The target is the bacterial small ribosomal subunit protein bS16: MLAIKLKRIGKKHQPSFRIIIAEKRSKLGGGYVEDIGWLNPLTKNYSIKKDRVEYWLKNGAQPTDTVYNLLVKSGLINGPKRPKHSKKRSNENKE

The starting antibody Fv, numbered sequentially along each chain, is: VH: EVQLVESGGGLVQPGGSLRLSCSASGFTFNEYRIHWVRQVPGKGLVWISFTNGDGDTTAYADSVRGRFIISRDNAKNTLYLEMNNLRGEDTAVYYCARLTVLHNDWGQGTLVTVSS VL: DIQLTQSPDSLAVSLGERATINCKSSQSFLDSDGGVLFFNWYQQRPGQPPRLLIHWTFVRYSGVPDRFSGSGFGTDFTLTITSLQAEDVAIYYCQQTYDDVYTFGQGTKLEIK

All structures and binding outcomes here are computer predictions, not measurements.

What do heavy-chain L102F and light-chain V36L/Y98K do together? Heavy-chain Leu102 grazes target Leu57, Leu76 and Ile77, while light-chain Val36 rests on target Arg82 and Tyr98 on target Lys24. Predicted affinity is higher, and this variant becomes the parent sequence. The binder shifts, and Phe102 packs against target Glu54, Leu57, Lys58 and Leu76. Leu36 keeps its contact, while Lys98 has no steady partner. Fuller packing at 102 may help, though no change is isolated.

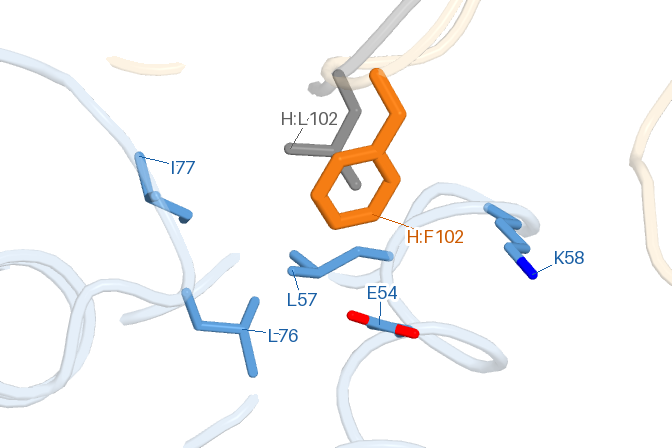
Heavy-chain L102F beside target Glu54, Leu57, Lys58, Leu76 and Ile77, with the old side chain gray, the new one orange and the target blue. Only one of the repeated predictions is pictured each time, with dashes for its possible hydrogen bonds; the description keeps to bonds found in a majority of the models.

How does heavy-chain R33Y/F102L fare? Arg33, in CDR-H1, hydrogen-bonds with target Lys58 and Asn59, and Phe102 has the packing just described. The variant scores far below the parent sequence, and the model cannot place it reliably. Since the starting design docks with Leu102, suspicion falls on replacing the flexible arginine with a rigid ring.

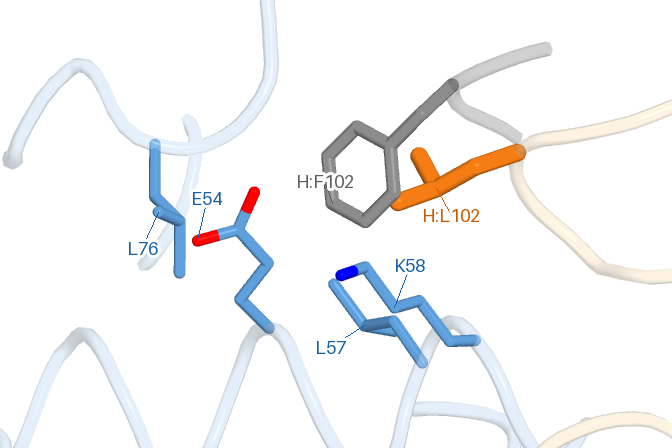
Heavy-chain F102L with target Glu54, Leu57, Lys58 and Leu76.

What about heavy-chain V101I with light-chain V101P? The heavy-chain valine lies against target Leu57, and the light-chain one has no regular contact. This variant comes out ahead in the prediction and is the new parent sequence. Ile101 only brushes Leu57 and Pro101 has no steady partner, but the binder repositions. Light-chain Thr97 and Lys98 gain backbone hydrogen bonds with target Gln62 and Lys24, and light-chain Trp56 reaches target Pro80, while heavy-chain Phe102 leaves Glu54 and Leu76. The benefit seems indirect, perhaps through loop shape.

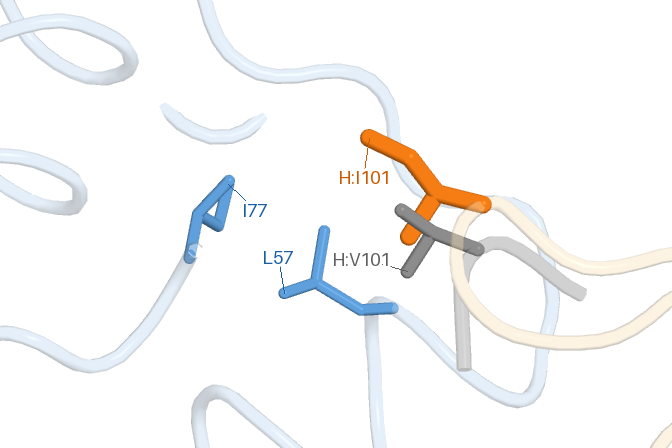
Heavy-chain V101I with target Leu57 and Ile77.

What follows from heavy-chain R33Q/I101W with light-chain G34K? Arg33 holds target Lys58 and Asn59, Ile101 skims target Leu57, and Gly34 has a backbone hydrogen bond to target Asp65. The result is a large predicted loss. In a shifted pose, Trp101 covers target Leu57, Pro63, Tyr68 and Ile77, but Gln33 loses the bond to the Asn59 backbone and Lys34 sits near target Lys24. The lost bond and charge repulsion may outweigh the added packing.

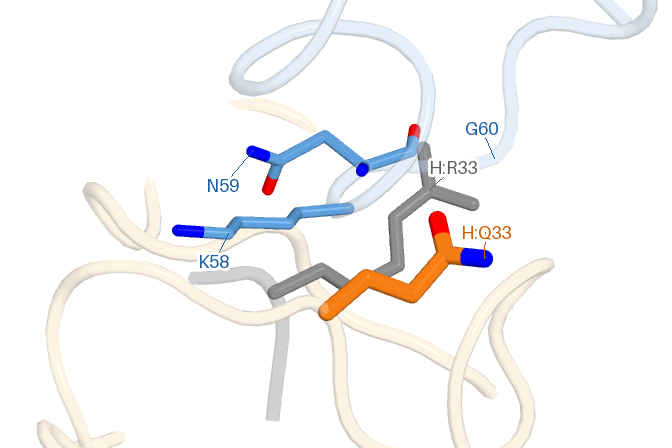
Heavy-chain R33Q with target Lys58, Asn59 and Gly60.

How does the prediction respond to light-chain L36Y/T97E/D99S? Leu36 now has no lasting contact, Thr97 bonds through the backbone with target Gln62, and Asp99 forms salt bridges with target Lys24 and Arg25. Predicted affinity is much lower. The binder moves, Tyr36 meets target Pro83 and Glu97 keeps the Gln62 bond, but Ser99 only grazes target Met1. Removing the acid from a basic loop is the likeliest cost.

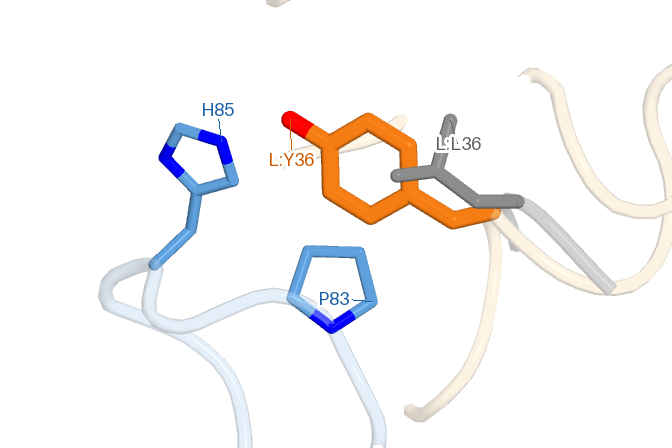
Light-chain L36Y with target Pro83 and His85.

Where does heavy-chain F102Y with light-chain F38L/D100Q lead? Phe102, Phe38 and Asp100 rest on target Ile77, Gln62 and Met1, respectively. The variant comes out behind in the prediction. With the pose altered, Leu38 still meets Gln62, but Tyr102 only brushes target Leu76 and Gln100 scarcely reaches Met1. A hydroxyl may suit the hydrophobic patch poorly, or the lost negative charge may matter.

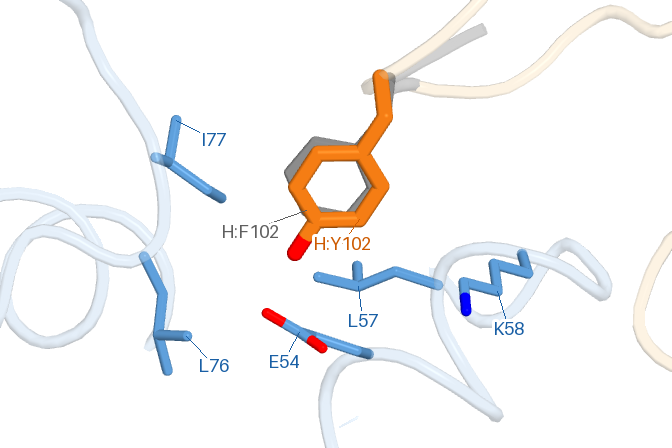
Heavy-chain F102Y with target Leu57, Lys58, Leu76 and Ile77.

What does heavy-chain R33K do alone? Arg33 hydrogen-bonds with target Lys58 and Asn59 and packs against the latter. Lysine scores below the parent sequence. It keeps most of these contacts, but a backbone bond to Asn59 goes, as does packing by heavy-chain Asn52 on that residue. The charge is unchanged, so arginine's broad guanidinium group probably matters.

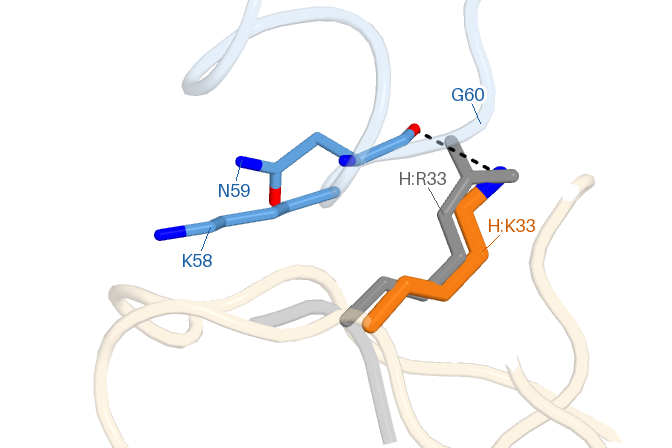
Heavy-chain R33K with target Lys58, Asn59 and Gly60.

What is the effect of light-chain W56Y? Trp56, in CDR-L2, lies against target Gly79 and Pro80. Predicted affinity is about the same, and the parent sequence stays. Tyr56 packs on target Tyr68 instead, apparently trading one aromatic contact for a comparable one.

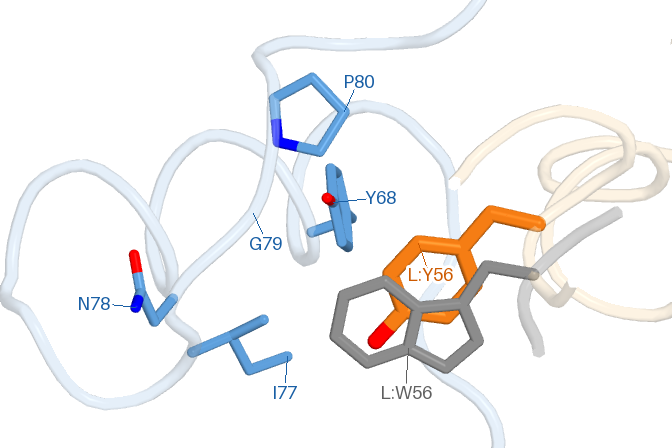
Light-chain W56Y with target Tyr68, Ile77, Gly79 and Pro80.

How about heavy-chain Y32V with light-chain L30Q/D31E? Tyr32 rests on target Lys58, Leu30 rests on target Ser86, and Asp31 lightly touches target Asp65 and Ser86. The prediction is essentially level, so nothing is carried forward. Val32 still meets Lys58, and Glu31 hydrogen-bonds to Ser86 as Gln30 lets go. These contacts may be minor or may offset each other.

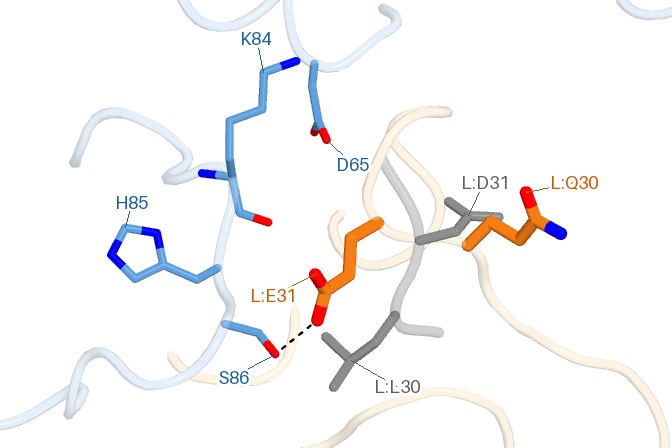
Light-chain L30Q/D31E with target Asp65, Lys84, His85 and Ser86.

What happens with light-chain G34N? Gly34, in CDR-L1, offers target Asp65 only a backbone hydrogen bond. The variant scores about even with the parent sequence and is not kept. As the pose shifts, Asn34 adds hydrogen bonds to target Thr64 and Asp65 and packs on Asp65 and Tyr68. The new bonds may merely repay the cost of shedding water.

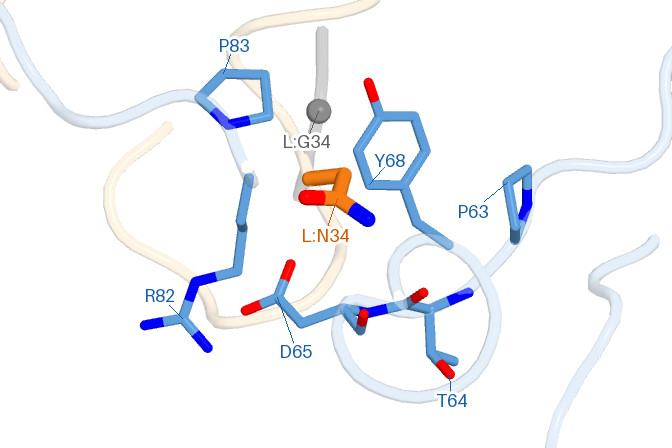
Light-chain G34N with target Thr64, Asp65 and Tyr68.

And light-chain D100R? Asp100, in CDR-L3, lies against target Met1. Predicted affinity is lower. Arg100 touches the same residue, so contacts do not explain the drop. Reversing the charge near the amino terminus of a basic target is a plausible cause.

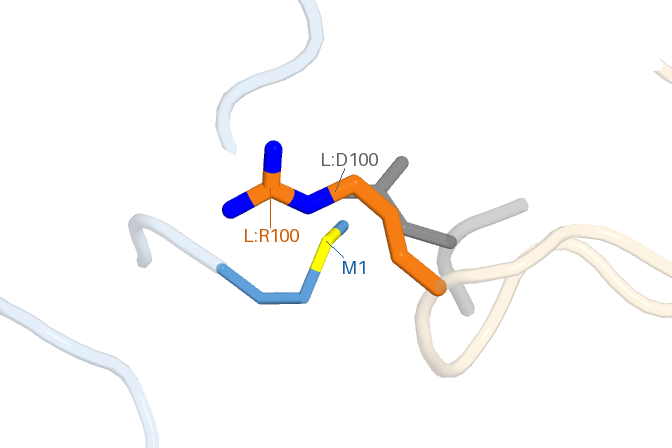
Light-chain D100R with target Met1.

What comes of heavy-chain I101V with light-chain D33K? Ile101 skims target Leu57, and Asp33 brushes target Pro63, Thr64 and Asp65. The variant falls far behind in the prediction. Val101 packs on Leu57 again, and Lys33 just reaches Thr64. Such small contact differences explain little, but earlier designs dock with Val101, which points tentatively to the charge reversal.

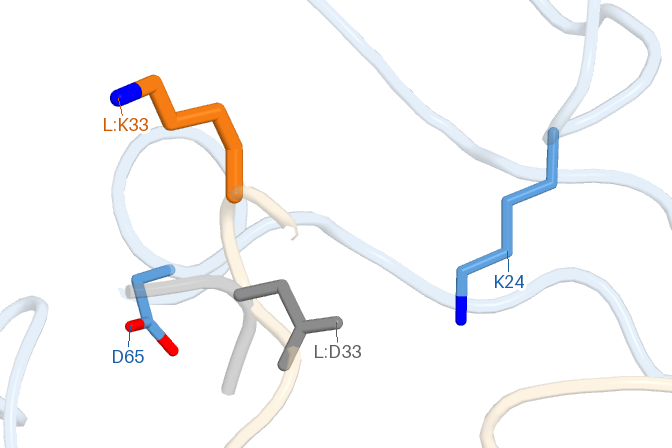
Light-chain D33K with target Lys24 and Asp65.

How does heavy-chain R33Q fare alongside light-chain L30Q? Arg33 bonds with target Lys58 and Asn59, and Leu30 touches target Ser86. The pair brings a predicted loss. Gln33 keeps the backbone pairing with Lys58 but loses its hydrogen bonds to Asn59, and Gln30 has no steady contact. Because L30Q also appears in a neutral variant, losing arginine is the likelier cause.

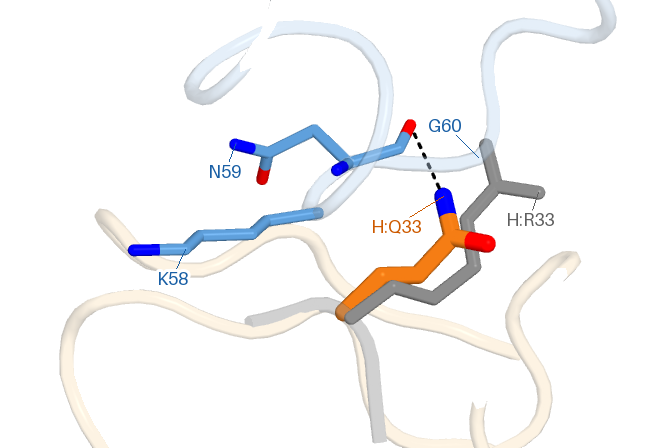
Heavy-chain R33Q with target Lys58, Asn59 and Gly60.

What results from heavy-chain Y32L/I101Y with light-chain D99L? Tyr32 sits on target Lys58, Ile101 grazes target Leu57, and Asp99 pairs with target Lys24 and Arg25. Predicted affinity is far lower, and no dependable binding geometry emerges. Both losing the salt bridges and adding bulk at 101 echo earlier large losses, so either could be responsible.

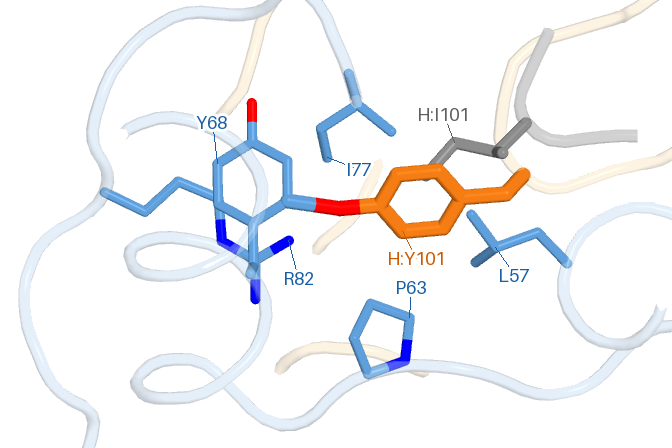
Heavy-chain I101Y with target Leu57, Pro63, Tyr68 and Ile77.

What does light-chain L30G/F58V do? Leu30 and Phe58 rest on target Ser86 and Pro83, respectively. The prediction hardly moves, and the parent sequence stands. Gly30 loses its contact and Val58 only skims Pro83, while a shift brings light-chain Phe73 onto target His85. Packing along the target's tail appears replaceable.

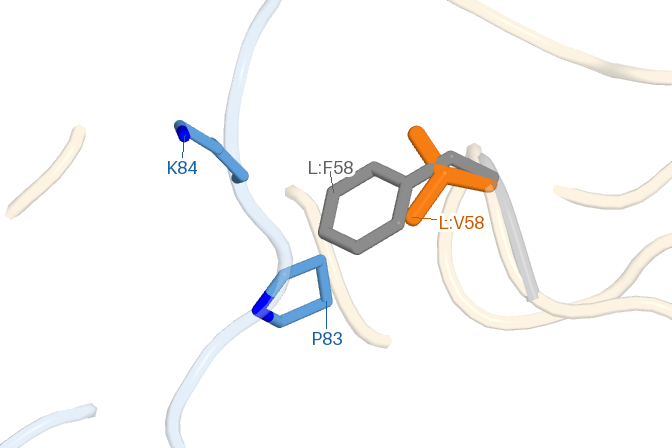
Light-chain F58V with target Pro83 and Lys84, the old binder laid onto the new pose.

What about heavy-chain E31K/R33Y with light-chain K98Y? Glu31 forms a salt bridge with target Lys58 and a backbone bond to Asn59, Arg33 holds the same pair, and Lys98 has a backbone bond to target Lys24. The variant scores far below the parent sequence, with no trustworthy pose. Lys31 would probably repel Lys58, and Tyr33 recurs from another variant that could not be placed, though neither is isolated.

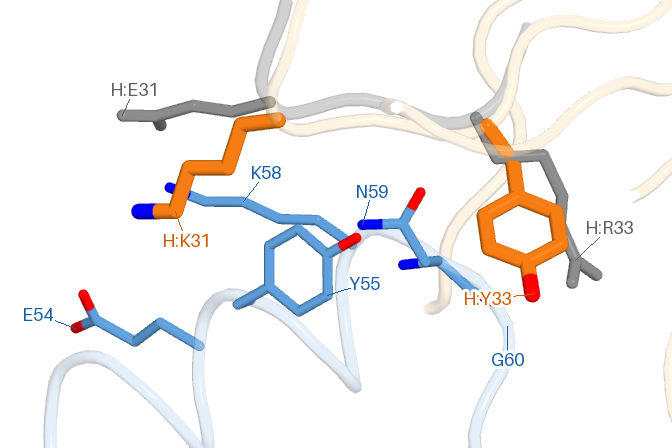
Heavy-chain E31K/R33Y with target Tyr55, Lys58 and Asn59, the variant laid onto the earlier design's pose.

What is the effect of heavy-chain F102I? Phe102, in CDR-H3, packs against target Ile77. Isoleucine gives a predicted gain, and the variant becomes the parent sequence. Ile102 keeps that contact and neighboring Ile101 now joins it, although heavy-chain Arg33 gives up a backbone bond to target Asn59. A compact, branched side chain may fit this hydrophobic patch better than a ring in the current pose.

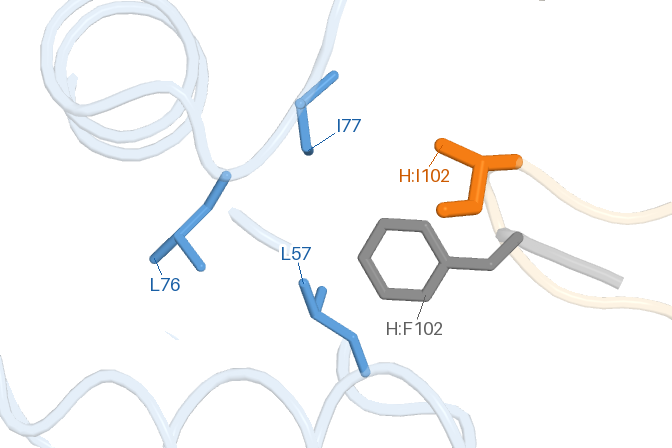
Heavy-chain F102I with target Leu57, Leu76 and Ile77.

This variant is the best overall and scores far above the start, with a confidently predicted interface. It carries heavy-chain V101I/L102I and light-chain V36L/Y98K/V101P: VH: EVQLVESGGGLVQPGGSLRLSCSASGFTFNEYRIHWVRQVPGKGLVWISFTNGDGDTTAYADSVRGRFIISRDNAKNTLYLEMNNLRGEDTAVYYCARLTIIHNDWGQGTLVTVSS VL: DIQLTQSPDSLAVSLGERATINCKSSQSFLDSDGGLLFFNWYQQRPGQPPRLLIHWTFVRYSGVPDRFSGSGFGTDFTLTITSLQAEDVAIYYCQQTKDDPYTFGQGTKLEIK

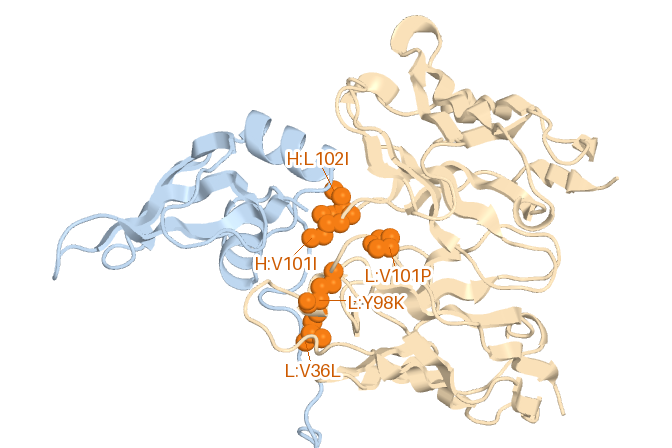
The final complex, with the target pale blue, the binder pale orange and side chains that differ from the start as orange spheres.

What, then, does bS16 want from a binder? At target Lys58 and Asn59, the predictions favor an acid at heavy-chain 31 and arginine at heavy-chain 33, where even lysine falls short. Around target Pro63 and Ile77, they favor isoleucines at heavy-chain 101 and 102, with tryptophan or tyrosine at light-chain 56 covering the nearby Tyr68 and Pro80 region. Light-chain Phe38 and Thr97 hold target Gln62, while aspartates at light-chain 99 and 100 suit target Arg25 and Met1.

The predictions argue against removing those acids or the one at light-chain 33, and against large aromatics at heavy-chain 33 or 101, although much of this evidence comes from combined changes. Contacts with target Pro83 and Ser86 appear flexible, and extra contacts alone do not ensure higher predicted affinity.